# Editing a nanobody against a RelE/ParE family toxin

The target was a type II toxin-antitoxin system RelE/ParE family toxin from Oxalobacteraceae.

Target sequence: MSNSSVKPARLAIRWSSTARRSLDRTIAHIHAEDASASQLVLRRLQNALDVIADQPGIGTLTDRRDTRRFPIPKTGHTIDYRVHQGEILVTRWARQRRKG

Starting nanobody, numbered sequentially along the chain: EVQLVESGGGLVQPGGSLRLSCAASGFTFDDYNMYWVRQAPGKGLEWVATIFPDGDARYYVDSVKGRFTISRDNAKKSLYLQMNSLRAEDTAVYYCARRSGFPKNIYDEEPRTLYRGQGTLVTVSS

Computed backbone of the complex, before any changes:
């Protein structure tokens, strides 16, 4: 890593197989009911991923080592992620459980 | 065509305040995160603040927390940065910015170009 410049850091984002399948099921379910709603969820997710890629420390630390949680605004869902080998690994896509 | 036009920069003494504005056009402003980024002389581009499309989620680099406030007015397609308690190290060209459009597939590693305006110069000096 070069110390000679401040870069707008943007780490690559990868998804675990489990997280991808979970998101795919959610999107398919929403799409069957309302295709516009599924596209809106994907847009909001991309906006959140952009923030995380630019600022990996933005999510709330969880009780799992090095794992952070970020709620996706207005979707009722969160993602869990960690920085792994210089990349962001999304490990979980789940319905938000504020009091659960 | 995406257009972002920044204004409000100038010369200010340490401890002073400035309010930057950005007029946006050529895209659905309400769908996008908006950013302020800056570039100090001889330095790379630094992220300063991000605001979500709904206007309520706002994020800042640690060096400006408590001094800068990002805001947006979606009806006016406008982005703002209120800068208080300015310091010499805040001297930079400030850019209003947006990331490129949404990928076809959320899992694809597509380049996410940063679209920005021409910038507005903020000089903090005695």
């Amino acid at each position: 890593m070069s110390n000679s410049s401040v870069k707008p850091a943007r780490l690559a984002i990868r998804w675990s197989s489990t997280a991808r399948r979970s998101l795919d099921r959610t999107i398919a379910h929403i799409h069957a009911e309302d295709a516009s709603a599924s596209q809106l969820v994907l847009r909001r997710l991309q906006n959140a991923l952009d923030v995380i890629a630019d600022q990996p420390g933005i999510g709330t630390l969880t009780d799992r080592r090095d794992t952070r949680r970020f709620p996706i605004p207005k979707t009722g869902h969160t993602i869990d992620y960690r920085v792994h080998q210089g990349e962001i690994l999304v490990t979980r896509w789940a319905r938000q459980r504020r009091k659960g | 065509e995406v257009q972002l036009v920044e204004s409000g920069g100038g010369l200010v003494q340490p401890g002073g305040s400035l309010r930057l504005s950005c007029a946006a056009s050529g895209f659905t402003f309400d769908d996008y995160n908006m950013y302020w980024v800056r570039q100090a002389p001889g330095k790379g581009l630094e992220w300063v603040a991000t605001i979500f499309p709904d206007g309520d989620a706002r994020y800042y680099v640690d060096s400006v927390k408590g001094r800068f406030t990002i805001s947006r007015d979606n009806a006016k397609k406008s982005l703002y940065l209120q800068m208080n308690s300015l310091r010499a190290e805040d001297t930079a060209v400030y850019y209003c910015a947006r990331r490129s459009g949404f990928p076809k597939n959320i899992y694809d590693e597509e380049p996410r170009t940063l679209y920005r305006g021409q910038g507005t110069l903020v000089t903090v000096s005695s």

All structures and binding effects described here were computed, and none was measured.

## CDR2 and CDR3

Step 1 changed the binder's phenylalanine 52 to tyrosine and threonine 113 to lysine. Phe52 lay against target Ala48, Val51, Phe70 and Pro73, while Thr113 had no lasting contact. With both edits installed, the nanobody was predicted to be an inferior binder, so the starting design remained the template, the best design so far. Tyr52 kept only Pro73 and Lys113 found no partner. Lost packing was a plausible cause, although neither edit was tried alone.

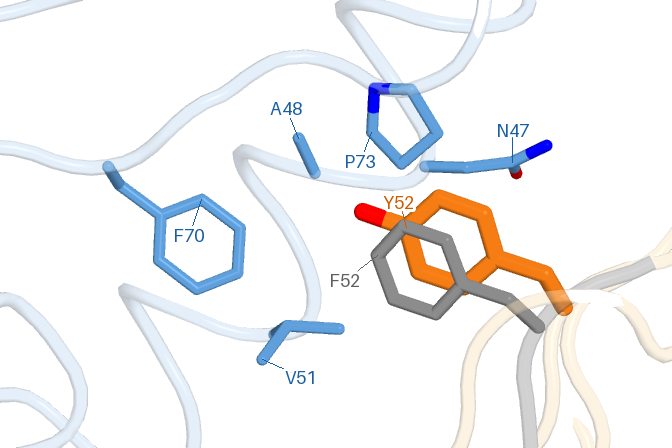
Phenylalanine 52 to tyrosine, with the old side chain gray, the new one orange, and target Ala48, Val51, Phe70 and Pro73 blue. Each close-up shows one of several predicted models, with close polar atoms joined by dashes; some don't hold up in repeat predictions, and the text doesn't count them.

Step 2 changed arginine 99 to glycine, removing a binder side chain that formed a salt bridge with target Asp54 but sat near the like charge of target Arg10. The mutant was classed as reducing predicted affinity. Gly99 only grazed target Asp50, suggesting that the bridge had outweighed any repulsion.

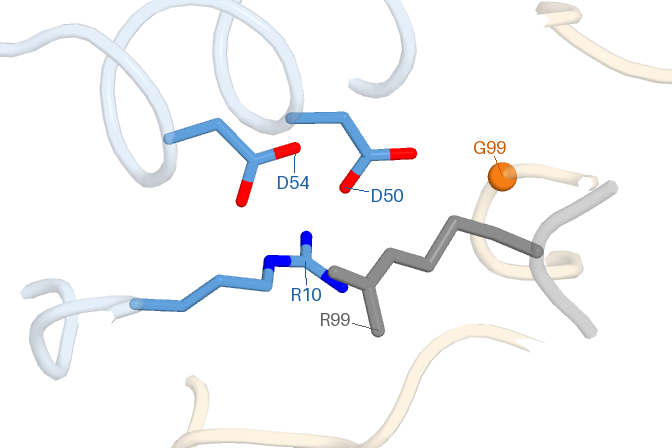
Arginine 99 to glycine, beside target Arg10, Asp50 and Asp54.

Step 3 combined phenylalanine 52 to tyrosine with glutamate 109 to tyrosine. Binder Phe52 occupied the patch around target Pro73, and Glu109 brushed target Ala12, Ile13 and Arg14. The pair neither helped nor hurt computed binding, and the template stood. Tyr52 met target Asn47 and Pro73 and hydrogen-bonded to the Ala48 backbone. Tyr109 packed against target Ile13, Leu49, Asp50 and Ala53, with hydrogen bonds to Ile13, Arg14 and Asp50. A gain at one site may have offset a cost at the other.

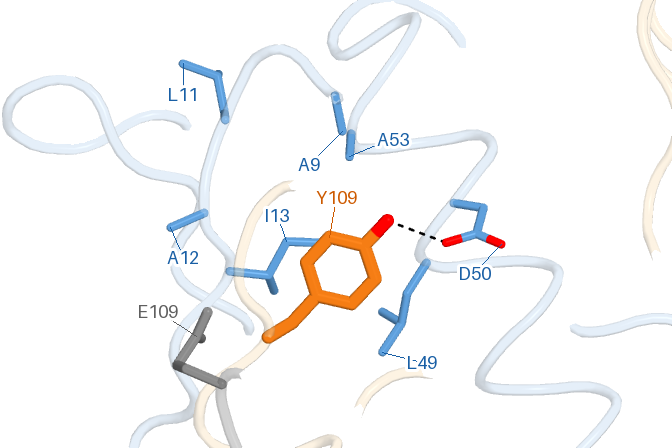
Glutamate 109 to tyrosine, beside target Ile13, Leu49, Asp50 and Ala53.

Step 4 changed tyrosine 107 to tryptophan. The binder's tyrosine rested on target Trp15, Arg20, Leu23 and Asp24, hydrogen-bonding to Asp24 and the Arg20 backbone. The template was roughly matched in predicted binding, and was kept. Trp107 held Trp15, Arg20 and Leu23 without the hydrogen bonds, so its broader ring perhaps made up for them.

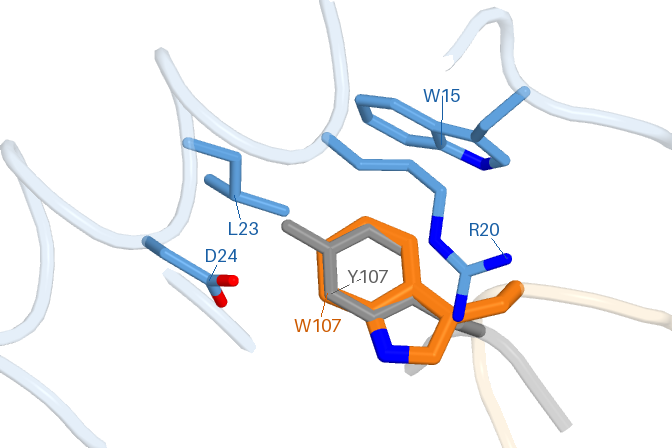
Tyrosine 107 to tryptophan, among target Trp15, Arg20, Leu23 and Asp24.

Step 5 changed the binder's glutamate 109 to threonine, at its loose contact with target Ala12, Ile13 and Arg14. The effect was to boost predicted binding, and this design became the template. The Thr109 backbone hydrogen-bonded to target Ile13 and Arg14, and binder Asp108 gained a salt bridge with target Arg20. Threonine favors an extended backbone, which probably suited pairing with this target strand.

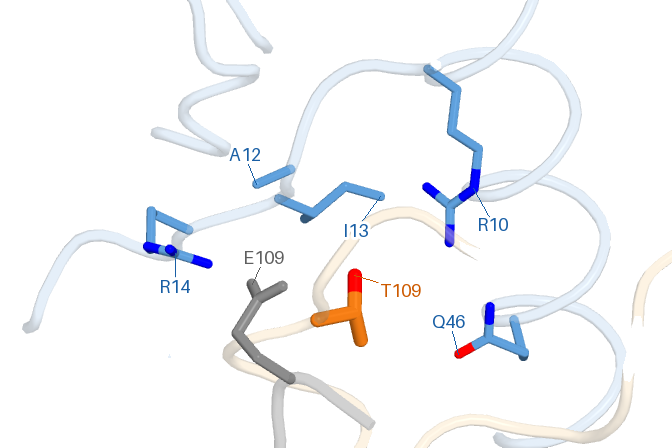
Glutamate 109 to threonine, alongside target Ala12, Ile13 and Arg14.

## The CDR3 base and the aromatic contacts

Step 6 changed leucine 114 to tryptophan, where the binder just reached target Ser5. With tryptophan installed, the design was expected to be a poorer binder and was dropped. The ring only skimmed target Ser5, Val6, Pro8 and Asp54, while binder Thr109 lost its backbone bond to target Ile13. The added bulk may have displaced the loop.

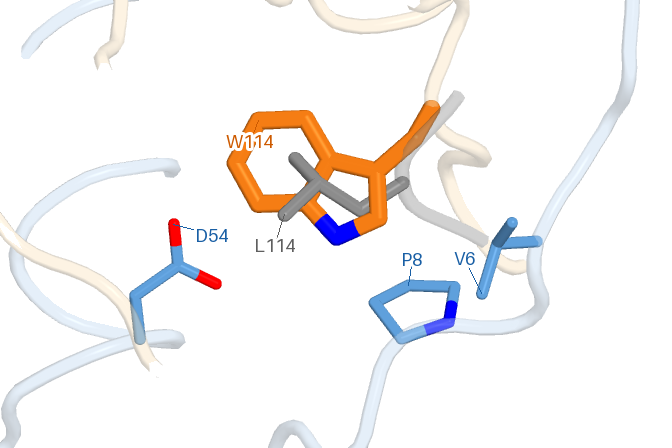
Leucine 114 to tryptophan, near target Val6, Pro8 and Asp54.

Step 7 paired phenylalanine 52 to tyrosine with tyrosine 107 to phenylalanine. In this template, Phe52 touched target Arg44, Asn47, Ala48 and Pro73, and Tyr107 still hydrogen-bonded to target Arg20 and Asp24. The prediction classed the mutant as strongly affinity-reducing. Tyr52 kept only Asn47 and Pro73. Phe107 retained its packing and gained a backbone bond to target Trp15, but lost both earlier hydrogen bonds. Either site could have contributed.

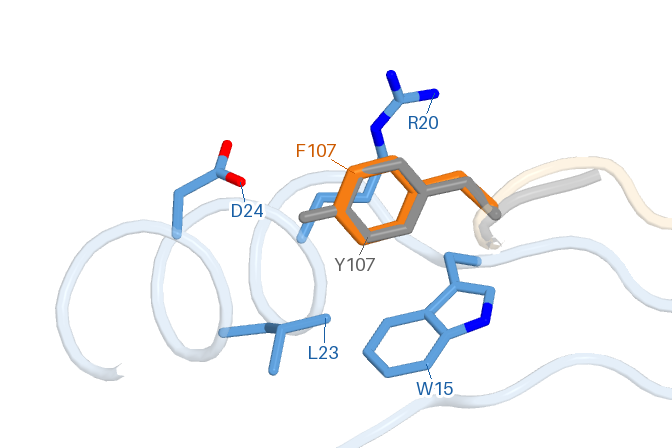
Tyrosine 107 to phenylalanine, among target Trp15, Arg20, Leu23 and Asp24.

Step 8 changed phenylalanine 52 to asparagine, taking the binder's ring off target Arg44, Asn47, Ala48 and Pro73. This hurt modelled binding, and the template was unchanged. Asn52 scarcely reached Pro73, and binder Asp56 and Ala57 also lost contacts. The ring apparently helped seat the rest of CDR2.

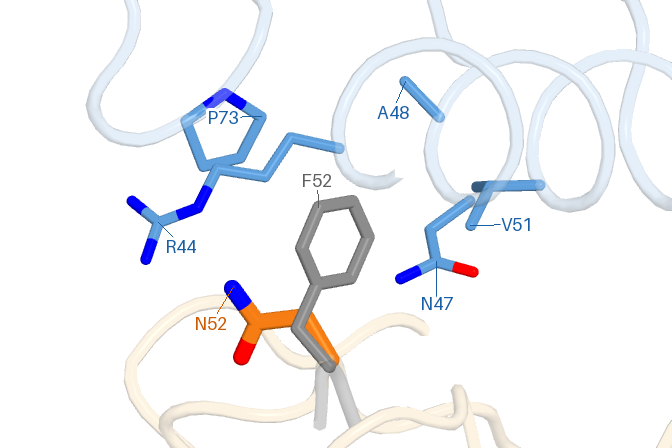
Phenylalanine 52 to asparagine, facing target Arg44, Asn47, Ala48 and Pro73.

## Salt bridges and their neighbors in CDR2 and CDR3

Step 9 changed the binder's aspartate 54 to glutamate. The aspartate formed salt bridges with target Arg44 and Lys74. The template was outperformed in predicted binding, and the new design, carrying Glu54 and Thr109, replaced it. Glu54 bridged only to Arg44, while binder Tyr115 gained contact with target Ser5. The longer side chain may have reached the arginine more comfortably, but the contacts alone did not explain the gain.

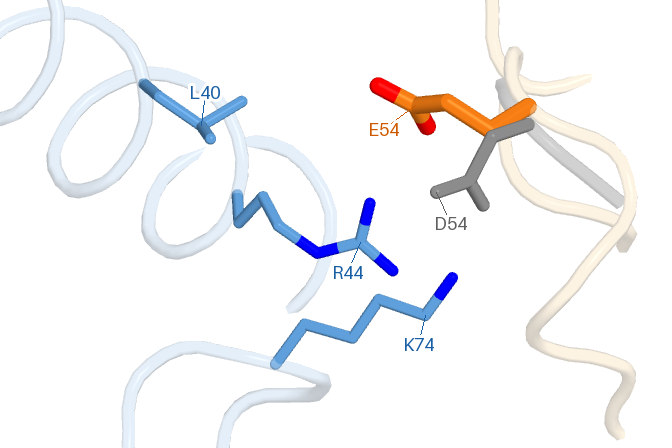
Aspartate 54 to glutamate, near target Leu40, Arg44 and Lys74.

Step 10 applied leucine 114 to tryptophan to the new template, in which Leu114 packed against target Val6 and paired with its backbone. What the edit did was reduce predicted binding, and it was not kept. Trp114 left Val6 for target Asp54, suggesting that the large ring fitted poorly beside the target's N-terminal segment.

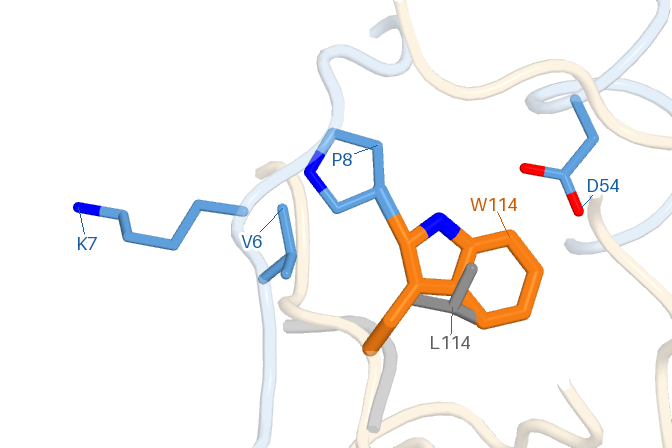
Leucine 114 to tryptophan, near target Val6, Lys7, Pro8 and Asp54.

Step 11 changed phenylalanine 52 to tyrosine and glutamate 54 to aspartate. Both binder residues contacted target Arg44, with the ring also covering Asn47, Ala48 and Pro73. With these installed, the design was predicted to be a far inferior binder. Tyr52 settled on target Ala48, Val51 and Pro73, and the aspartate bridged to target Lys74. Neither held Arg44 any longer, which may have explained part of the loss.

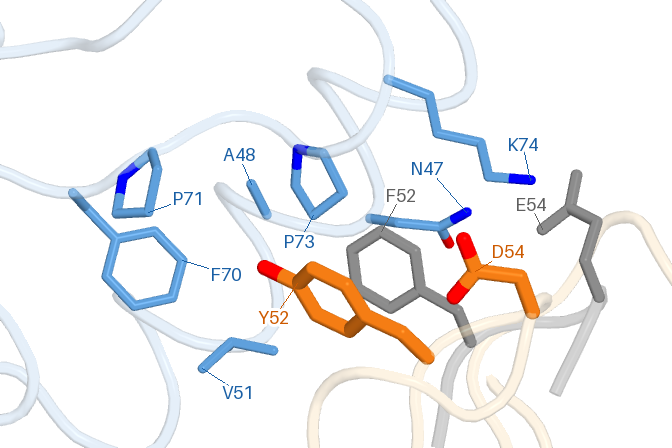
Phenylalanine 52 to tyrosine and glutamate 54 to aspartate, with target Ala48, Val51, Pro73 and Lys74.

Step 12 changed the binder's arginine 99 to asparagine and proline 103 to histidine. Arg99 bridged to target Asp54, and Pro103 leaned on target Gln46. This mutant was classed as sharply reducing computed affinity. Asn99 hydrogen-bonded to target Asp50 and the His103 backbone to Gln46, while binder Tyr35 lost its bond to target Asp54. Both the missing charge and the loss of proline's rigidity were possible causes.

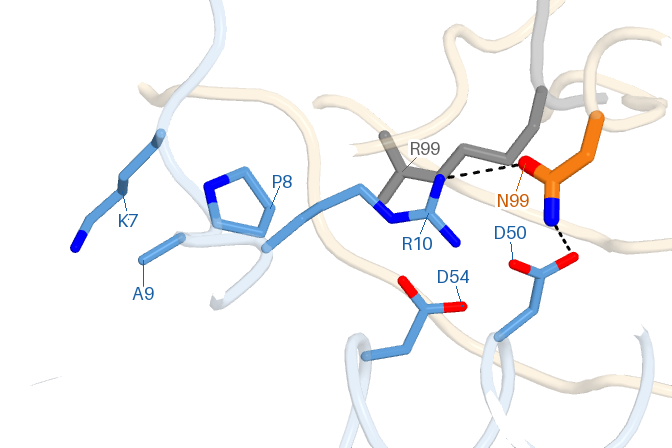
Arginine 99 to asparagine, near target Arg10, Asp50 and Asp54.

Step 13 changed phenylalanine 52 to leucine and glutamate 54 to glutamine, altering the binder's ring at target Pro73 and its salt bridge to target Arg44. Together the edits badly hurt predicted binding. Leu52 merely grazed target Val51, Gln54 had no stable partner, and binder Asp56 lost its own bridge to Arg44. Removing ring and charge together probably loosened CDR2.

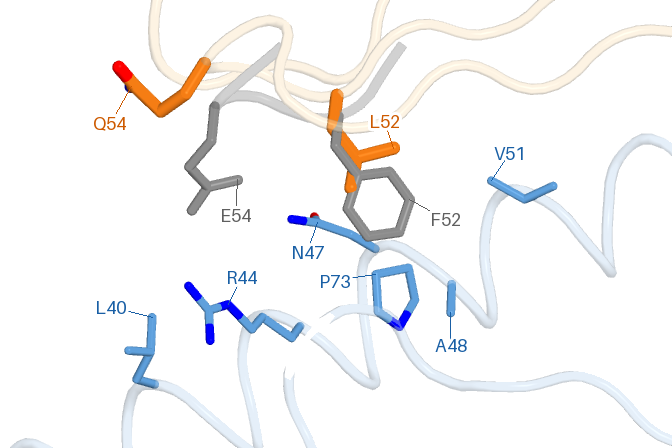
Phenylalanine 52 to leucine and glutamate 54 to glutamine, with target Arg44, Val51 and Pro73.

Step 14 changed the binder's arginine 99 to leucine and leucine 114 to asparagine, residues that held target Asp54 and Val6 respectively. The template remained the better predicted binder. Leu99 lay against target Arg10 and Asp50, and Asn114 hydrogen-bonded to Arg10. These contacts seemingly could not replace the salt bridge and backbone pairing that were given up.

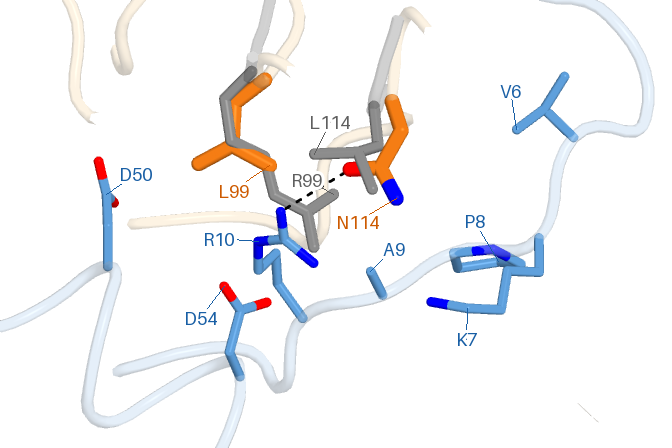
Arginine 99 to leucine and leucine 114 to asparagine, with target Val6, Arg10, Asp50 and Asp54.

Step 15 changed only arginine 99 to tyrosine, at the binder's bridge to target Asp54. The effect was to reduce predicted binding greatly. Tyr99 packed against target Arg10 and Asp54 and hydrogen-bonded to the latter, but binder Tyr35 lost its bond there. A neutral donor appeared to be a poor substitute for a positive charge.

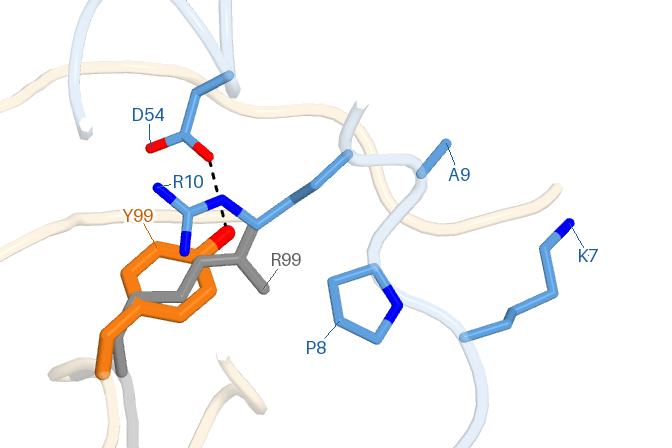
Arginine 99 to tyrosine, beside target Arg10 and Asp54.

## CDR1 and the target helix

Step 16 changed the binder's aspartate 31 to glutamine. Asp31 made a backbone hydrogen bond to target Arg43. With glutamine installed, the design was predicted to be a roughly equivalent binder and was not adopted. Gln31 only brushed Arg43, and the binder lost contacts with target Ser4, Ser5 and Val6, suggesting that none of these was essential.

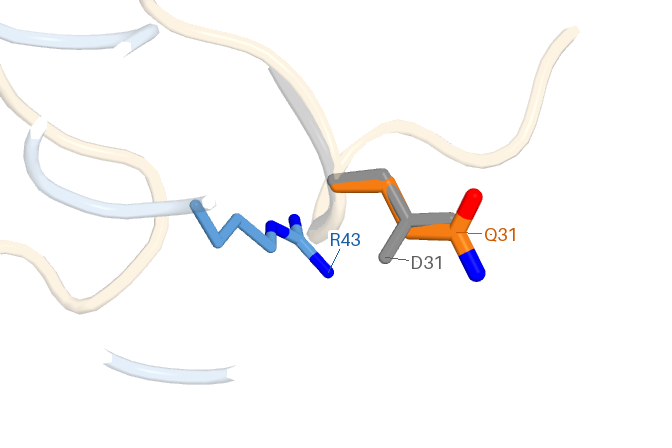
Aspartate 31 to glutamine, beside target Arg43.

Step 17 changed asparagine 33 to leucine and tyrosine 35 to arginine. Binder Asn33 touched target Asn47 and hydrogen-bonded to its backbone, while Tyr35 touched and hydrogen-bonded to target Asp54. The mutant was classed as enhancing predicted affinity and became the template. Leu33 still rested on Asn47, and Arg35 formed salt bridges with target Asp50 and Asp54. Charge pairing was a plausible reason, although the edits were never separated.

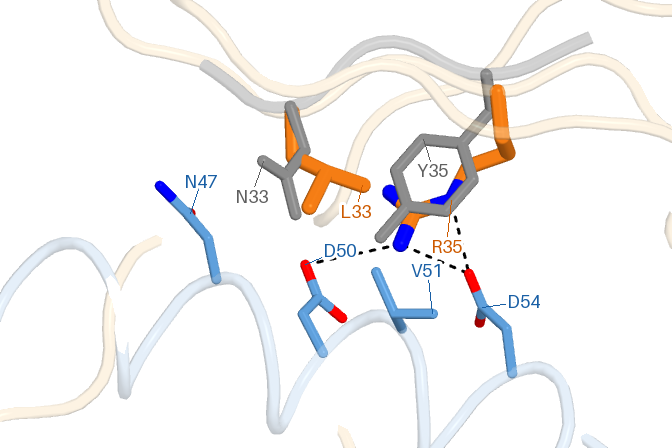
Asparagine 33 to leucine and tyrosine 35 to arginine, with target Asn47, Asp50 and Asp54.

## The whole interface

The best design came from step 17 and carried Leu33, Arg35, Glu54 and Thr109. It was predicted to bind far better than the starting nanobody, and its interface was modelled with confidence.

Final sequence: EVQLVESGGGLVQPGGSLRLSCAASGFTFDDYLMRWVRQAPGKGLEWVATIFPEGDARYYVDSVKGRFTISRDNAKKSLYLQMNSLRAEDTAVYYCARRSGFPKNIYDTEPRTLYRGQGTLVTVSS

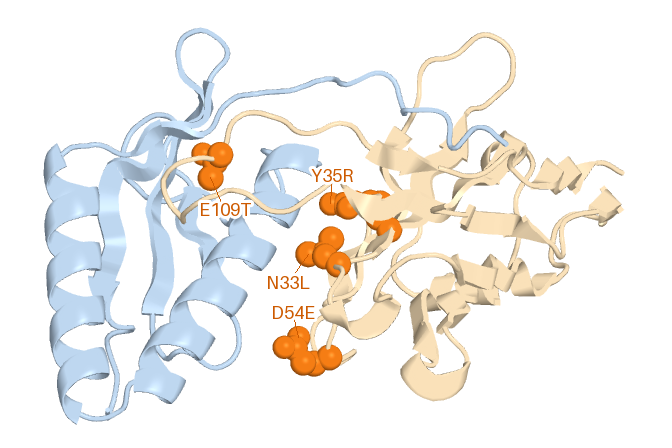
The final complex, with the target pale blue, the binder pale orange and the side chains that differ from the start as orange spheres.

The predictions favored positive charge opposite target Asp50 and Asp54, supplied by binder Arg99, Arg112 and Arg35, the last introduced together with Leu33. In CDR2 they favored phenylalanine at 52, between the target helix and Pro73, and glutamate at 54, facing target Arg44. In CDR3 they favored threonine at 109 beside the target's Ile13 strand, and accepted tyrosine or tryptophan at 107 against target Trp15, Arg20 and Leu23.

The edits to avoid in the binder were neutral residues at 99, tryptophan at 114 and replacements of Phe52, none of which appeared in an improved design. New contacts alone did not ensure better predicted binding, particularly when they came at the expense of charge pairing with the target's acidic patch.